# Reading the ClpS surface through a minibinder

Our target was ClpS from Actinomycetes, an adapter protein that delivers substrates to the ATP-dependent Clp protease.

Target sequence: MTAAPQTVPVDKPDIDEASEFARPWVTIVHNDPVNLMSYVTWVFQQLFGYSRDKAELLMLDVHQKGRAVVSAGARERMEHDATRLHSYGLWATVDRQ

The site combined helices bearing aromatic side chains with neighbouring loops. Against it stood a helical minibinder of 68 residues.

Starting binder sequence: MTREEKLKRAEELLKKRDKEGMVELLRETAKEDKKFADELDFGFIQELSKQLPLEEFKEAMIEMFGKQ

Predicted structure:
Amino acid sequence: MTAAPQTVPVDKPDIDEASEFARPWVTIVHNDPVNLMSYVTWVFQQLFGYSRDKAELLMLDVHQKGRAVVSAGARERMEHDATRLHSYGLWATVDRQ
Amino acid sequence: MTREEKLKRAEELLKKRDKEGMVELLRETAKEDKKFADELDFGFIQELSKQLPLEEFKEAMIEMFGKQ
């Protein structure tokens, strides 16, 4: 059962080969001076399940560097992450790394 | 003010959607506790999130501090 997942690659689009040189998509949270630092930290934990230490580091990047990459992966997942962040009142965008 | 008094006050401020009062309370709390000198009081927010239903807490925080 732990044999390599050598299922017939009918579910795997060939476009994935081209993406070996592609950069992953990312969700970026931007600094918004009206948001509380502790609230931002809490949101990162709620949405992404990060430890407090990691969520706090990301929040500090937002405050000190103006932005932070908060997740990375397939475009559709990053767009979903941005939508969730917007629902908590944070300013988020999706970009190609 | 004691920590308990601050939490009760913060709950009242959230229910009123009083952004300025909440910011002032959090700033005064950070001044009293140098561990939170960078204006961060995560434990305070975490306790407040438990005192209200999640959606009510989110709505209050968004209305007070979220996108305009």

Let us get our bearings. In the starting model, the binder's third helix lay against target Ser38, Thr41, Trp42 and Arg52, while its fourth helix met target Leu36, Tyr39, Trp42 and Tyr88. Every structure and binding effect here came from computation, not from experiment. Each candidate was made from the best design so far, the current lead, and compared with it.

## 1. I45Q+S49E

We begin on helix 3, where binder Ile45 touched target Ser38 and Trp42, and binder Ser49 rested against the same tryptophan. The candidate scored below the starting design and was dropped. Its placement was uncertain, but an amide and a carboxylate probably made poor neighbours for a largely nonpolar indole ring.

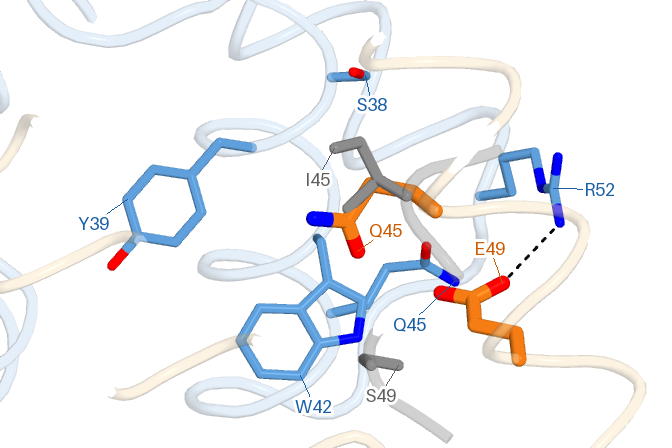
I45Q+S49E is shown near target Ser38, Tyr39 and Trp42, with old side chains in gray, new ones in orange and target residues in blue. Each close-up shows one of several predicted models, with close polar atoms joined by dashes; the description keeps to bonds found in a majority of the models.

## 2. K58N

Over on helix 4, binder Lys58 lay against target Tyr88. Asparagine here was predicted to impair binding, and no reliable pose emerged. Remember that lysine carries a hydrocarbon stalk beneath its charge; the shorter, polar asparagine may have offered the ring too little of that surface.

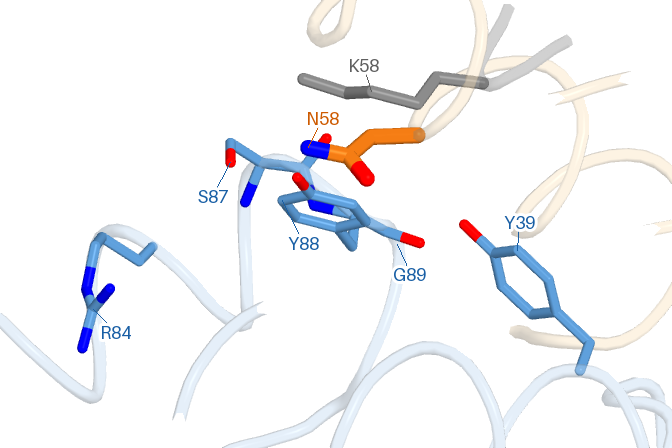
K58N is overlaid on the earlier pose, near target Tyr39, Ser87 and Tyr88.

## 3. Q46G

Binder Gln46, in helix 3, had no consistent partner on the target. With glycine in its place, computed binding went down. The model was too uncertain for contacts to explain this, although glycine's flexibility could have destabilized a helix that carried much of the interface.

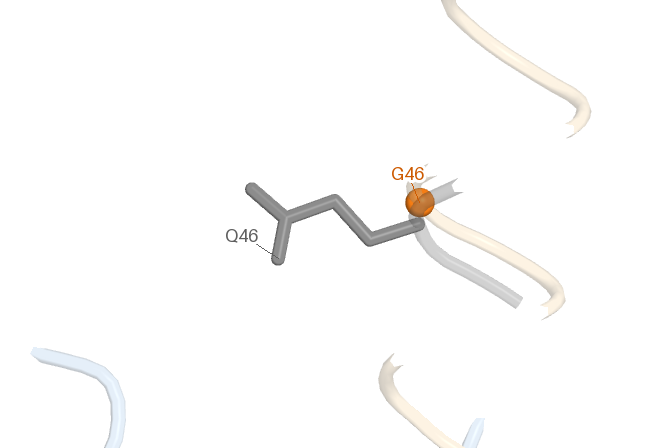
Q46G is shown with no target residue near enough to draw.

## 4. F57Y

Now consider adding just a hydroxyl to binder Phe57, which sat on helix 4 against target Tyr39 and Trp42. This mutation was expected to reduce affinity. The new ring could not be placed with confidence, but a hydroxyl entering a snug aromatic contact may have lacked either room or a hydrogen-bond partner.

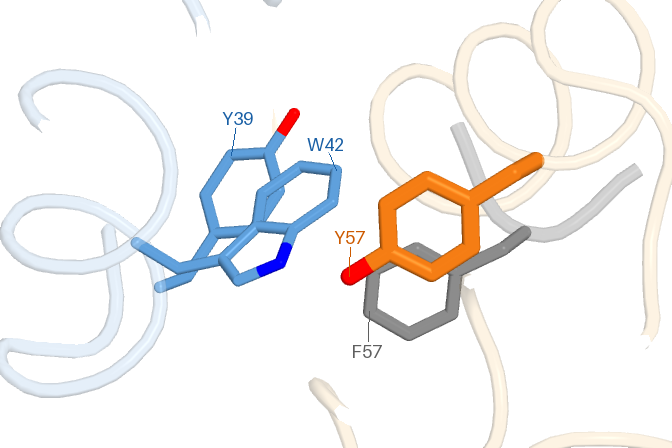
F57Y is superimposed on the earlier pose beside target Tyr39 and Trp42.

## 5. E47Q+F57L

Here leucine replaced the same phenylalanine beside target Tyr39 and Trp42, while binder Glu47, a helix 3 residue without lasting target contact, lost its charge. The pair scored below the current lead and gave no dependable pose. Losing the broad aromatic face was a plausible cause, though the two mutations could not be separated.

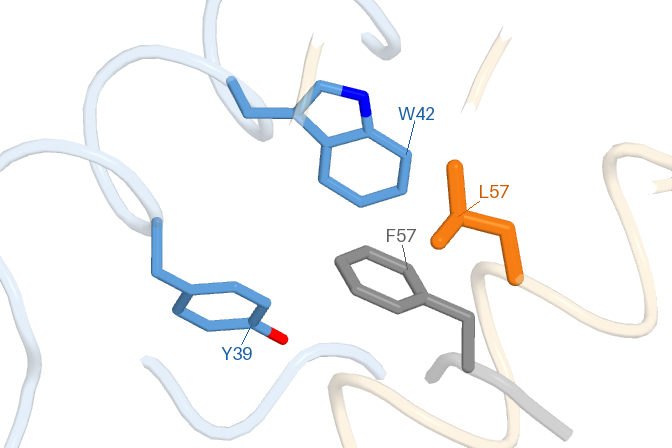
F57L is shown with target Tyr39 and Trp42.

## 6. I45Q+F57M

This candidate altered both interface helices: binder Ile45 had touched target Ser38 and Trp42, and binder Phe57 had touched target Tyr39 and Trp42. Computed binding fell, leaving the geometry unresolved. Flexible glutamine and methionine may have fitted around the tryptophan less well than a branched hydrocarbon and a rigid ring.

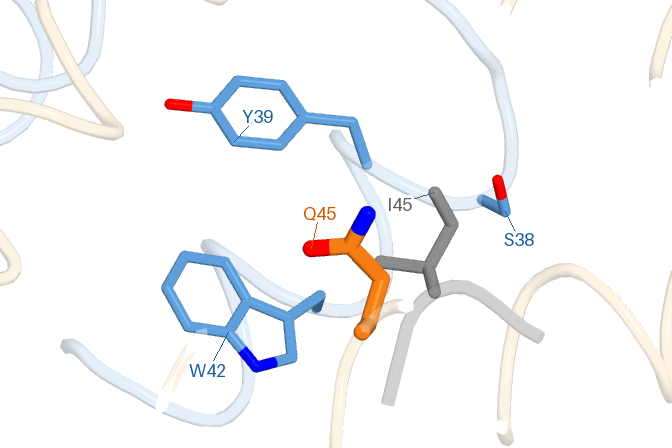
I45Q is laid onto the earlier pose near target Ser38, Tyr39 and Trp42.

## 7. D41F+I62Y

What about adding rings? Binder Asp41 in helix 3 only grazed target Ser38, and binder Ile62 in helix 4 leaned on target Tyr88. Making both aromatic was predicted to impair binding. With no trustworthy pose, I can only suggest that one or both rings crowded the interface.

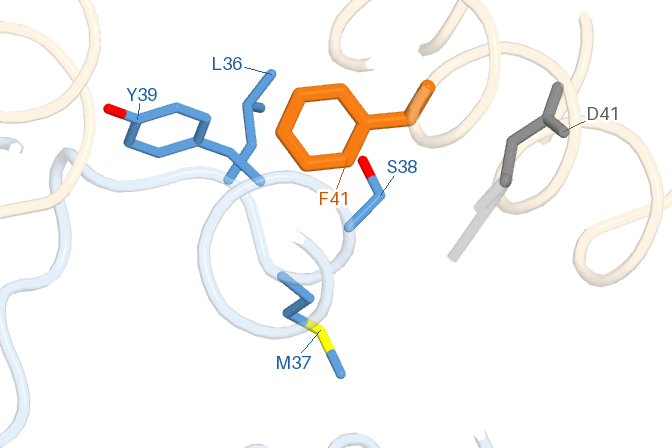
D41F is overlaid on the earlier pose beside target Leu36, Met37, Ser38 and Tyr39.

## 8. L26Y+L40V+F57L

Binder Leu26 reached from helix 2 to target Leu36, binder Leu40 in helix 3 had no regular target contact, and binder Phe57 met target Tyr39 and Trp42. The combination scored below the starting design, which remained the current lead. No clear pose emerged. Removing the phenylalanine was again a suspect, but so were the bulkier tyrosine and valine's weaker preference for helices.

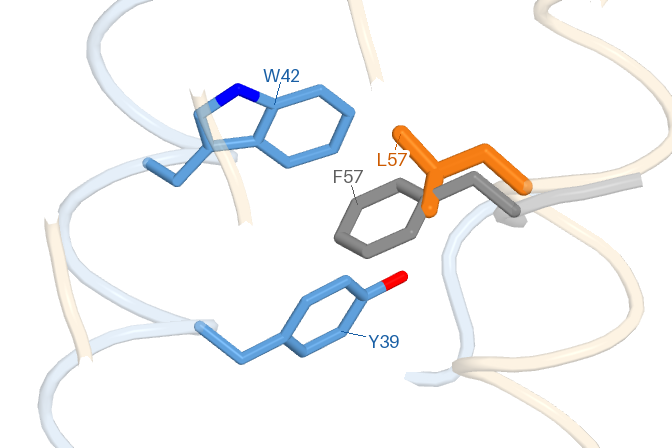
F57L is superimposed on the earlier pose next to target Tyr39 and Trp42.

## 9. F42V+K58V

Valine replaced both binder Phe42, which lay against target Thr41, Trp42 and Arg52, and binder Lys58, the neighbour of target Tyr88. Computed binding went up, and this candidate became the current lead.

Binder Val42 touched target Ser38, Thr41 and Arg52, while binder Val58 kept the tyrosine contact. Elsewhere, a hydrogen bond appeared between the backbones of binder Phe65 and target Asn35. Recall the asparagine at position 58: a preference for hydrocarbon beside target Tyr88 would fit both results, although neither valine was tested alone.

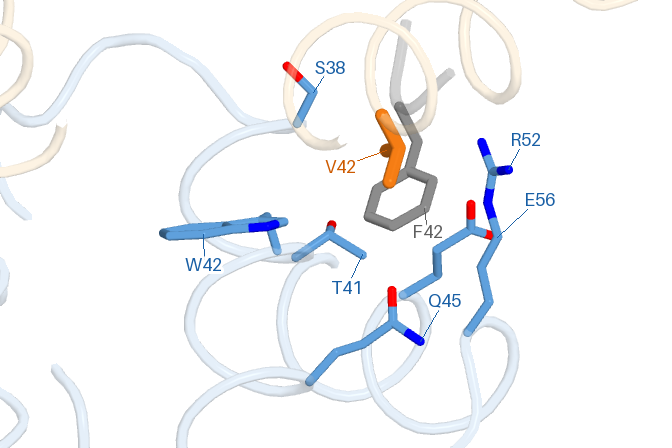
F42V is shown among target Ser38, Thr41, Trp42 and Arg52.

## 10. F65K

Near the end of helix 4, binder Phe65 made that backbone hydrogen bond to target Asn35. Changing it to lysine was expected to reduce affinity, so the mutation was set aside.

The binder shifted, and its Lys65 formed a salt bridge with target Asp32, touched target Val34 and hydrogen-bonded to the backbone of target Gly89. Binder Lys19 and Asp41 gained contacts with target Val34 and Ser38 respectively, while binder Val42 lost target Thr41. Perhaps the new polar bonds, which compete with water, did not repay the rearrangement.

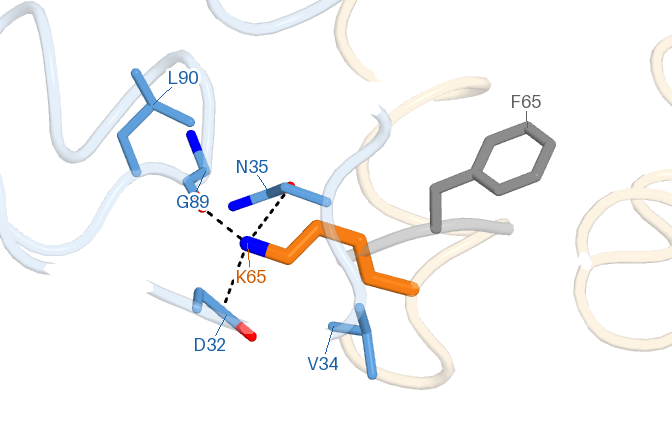
F65K is shown near target Asp32, Val34, Asn35 and Gly89.

## 11. K6I

Binder Lys6 sat in helix 1, with no persistent contact across the interface. The isoleucine candidate scored far below the current lead and could not be positioned reliably. Contacts did not explain so large a drop; an effect on the binder's own fold was one possibility.

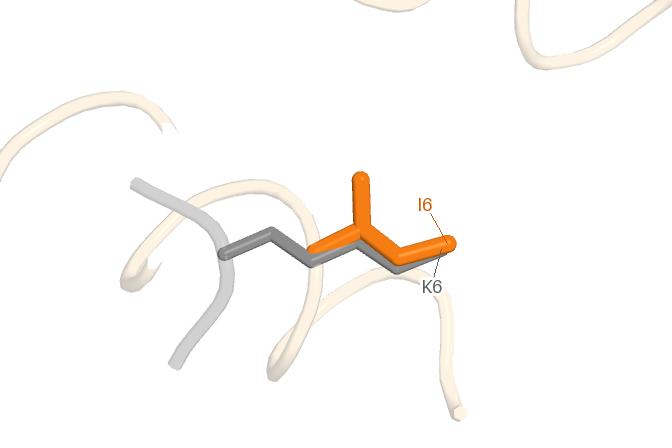
K6I is laid onto the earlier pose, with no target residue close enough to show.

## 12. K67V

At the tip of helix 4, binder Lys67 rested against target Pro33. Valine was predicted to impair binding severely, and the bound arrangement was uncertain. A short, branched side chain may have failed to reach the proline, or may have unsettled the end of the helix.

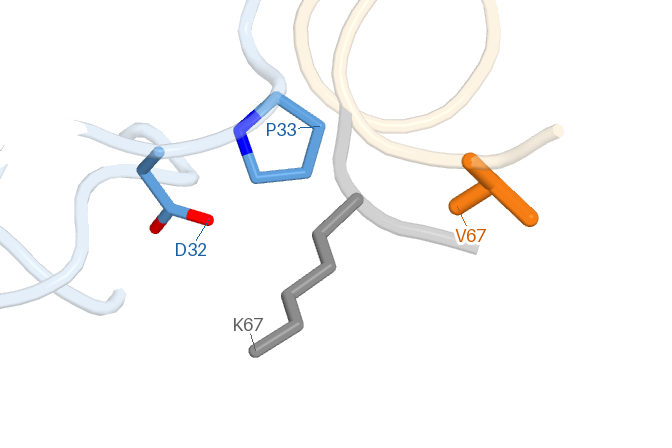
K67V is overlaid on the earlier pose beside target Asp32 and Pro33.

## 13. L26W+E39W+S49V

In the current lead, binder Leu26 just brushed target Leu36, binder Glu39 in helix 3 had no stable target partner, and binder Ser49 touched target Trp42. With these mutations, computed binding went down sharply. No credible pose was found. The added bulk might have disturbed the fold or the interface, but no single mutation could be blamed.

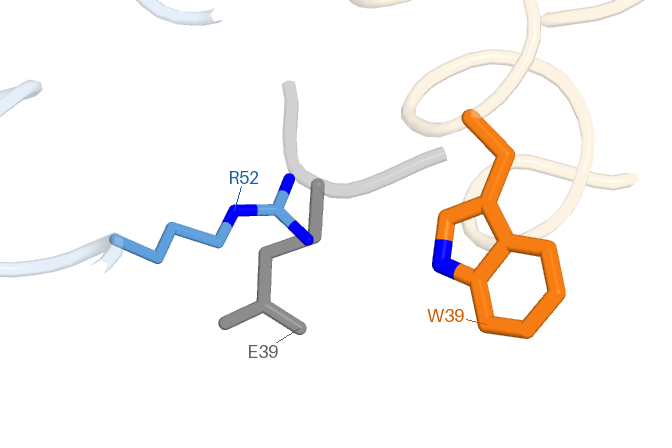
E39W is superimposed on the earlier pose near target Arg52.

## 14. Q51M

Binder Gln51, late in helix 3, made no sustained contact with the target. Methionine there was predicted to improve binding, and it joined the two valines in the current lead. It made no sustained contact either, so the interface offered no explanation. It may have supported the helix or the binder's internal packing.

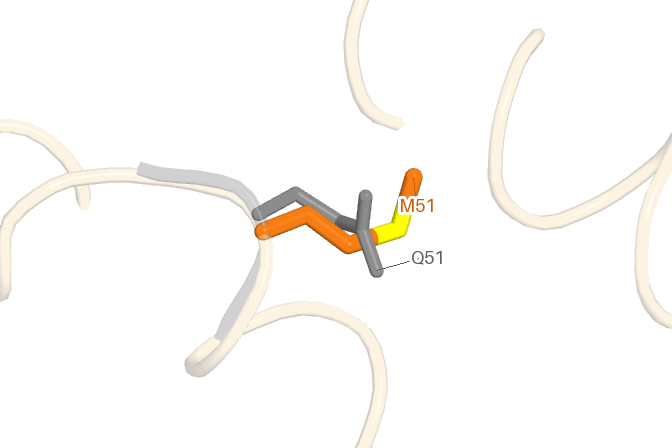
Q51M is shown with no target residue within drawing range.

## 15. V42F+I62K+F65K

In the current lead's model, binder Val42 touched target Ser38, Thr41 and Trp42; binder Ile62 met target Tyr88 and Gly89; and binder Phe65 lay on target Leu36. Together, these mutations were expected to enhance affinity greatly, and all were carried forward.

The binder settled into a shifted pose. Its restored Phe42 spanned target Ser38, Thr41, Trp42 and Arg52. Its Lys62 reached target Val34, and its Lys65 lay along target Val34, Asn35 and Leu36. Binder Asp41 gained a hydrogen bond to target Ser38, and binder Ile45 and Leu54 picked up target Tyr39 and Ser87 respectively. Meanwhile, binder Gln46 and Leu54 stopped packing against target Trp42.

Notice that F65K alone had lowered computed binding in an earlier lead. Its value therefore may have depended on its neighbours, or the other mutations may have outweighed its cost.

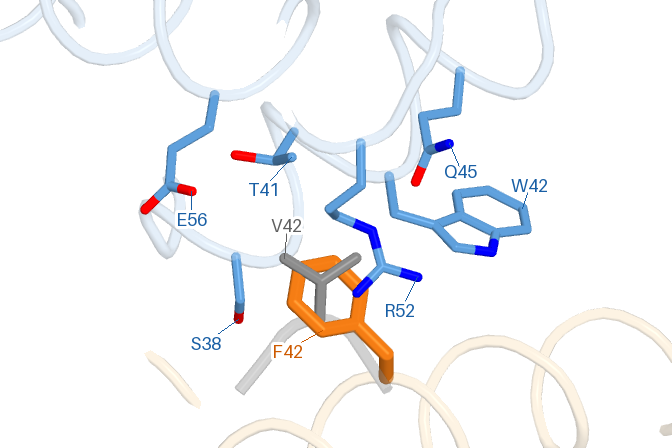
V42F is shown against target Ser38, Thr41, Trp42 and Arg52.

## 16. F42Y+F57Y

This candidate added a hydroxyl to binder Phe42, which covered target Ser38, Thr41, Trp42 and Arg52, and another to binder Phe57, beside target Tyr39 and Trp42. It scored far below the current lead, without a convincing pose. The result echoed F57Y alone, suggesting that a polar ring tip was unwelcome there, while the share due to F42Y remained unknown.

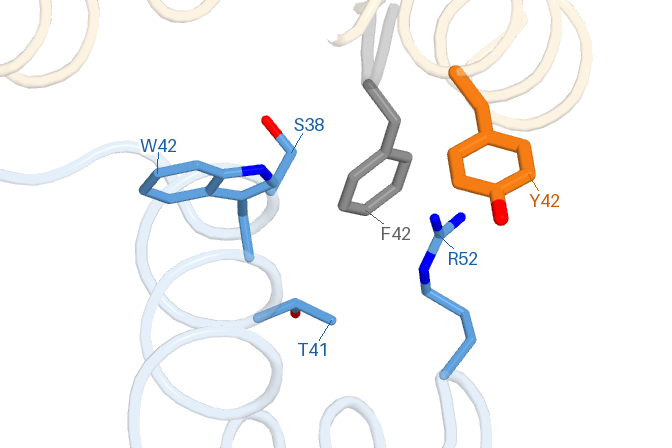
F42Y is laid onto the earlier pose among target Ser38, Thr41, Trp42 and Arg52.

## 17. L54K+K62I

On helix 4, binder Leu54 contacted target Ser87 and Tyr88, and binder Lys62 contacted target Val34. Computed binding dropped steeply with this pair, and the current lead stood.

Binder Lys54 hydrogen-bonded to target Ser87 and still touched Tyr88, while binder Ile62 met target Gly89 in place of Val34. Binder Asp41 gained packing against target Ser38, and binder Lys65 formed a salt bridge to target Asp32 and a hydrogen bond to the backbone of target Gly89, as in candidate 10. The added bonds did not explain the loss; placing a charge at position 54 or giving up the valine contact may have outweighed them.

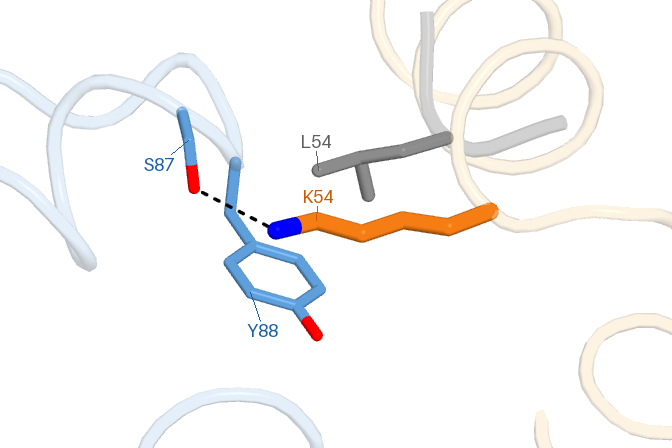
L54K is shown beside target Ser87 and Tyr88.

## What ClpS asked of a binder

The best design overall was candidate 15, which scored far above the start. It carried Q51M+K58V+I62K+F65K, with position 42 back at its original phenylalanine, and its interface was predicted with confidence.

Final binder sequence: MTREEKLKRAEELLKKRDKEGMVELLRETAKEDKKFADELDFGFIQELSKMLPLEEFVEAMKEMKGKQ

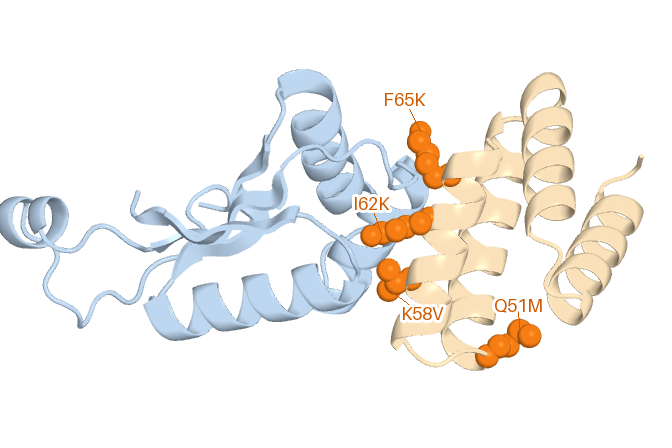
The final complex is shown with the target in pale blue, the binder in pale orange and side chains that differ from the start as orange spheres.

So what should you take away? The predictions favored a largely nonpolar centre around target Tyr39 and Trp42, supplied by binder Phe42, Ile45, Phe57 and Met61, with small Ser49 alongside. Every candidate that replaced Phe57 or Ile45 scored lower, whereas position 42 accepted valine in one pairing. At the polar rim of the final model, binder Asp41 and Gln46 hydrogen-bonded to target Ser38 and Trp42 respectively.

Beside target Tyr88, the predictions favored hydrocarbon, provided by binder Leu54 and Val58. Along the target loop from Val34 to Leu36, they favored the long, flexible side chains of binder Lys62, Met64 and Lys65, though the lysines succeeded only as a set with Phe42.

They argued against adding polarity to the centre, putting glycine in helix 3 and introducing extra bulky rings, and against replacing the outlying binder Lys6 and Lys67 with branched hydrophobic residues. Nor did they reward polar bonds for their own sake: both candidates that gained a salt bridge to target Asp32 were predicted to bind less well than the leads they came from.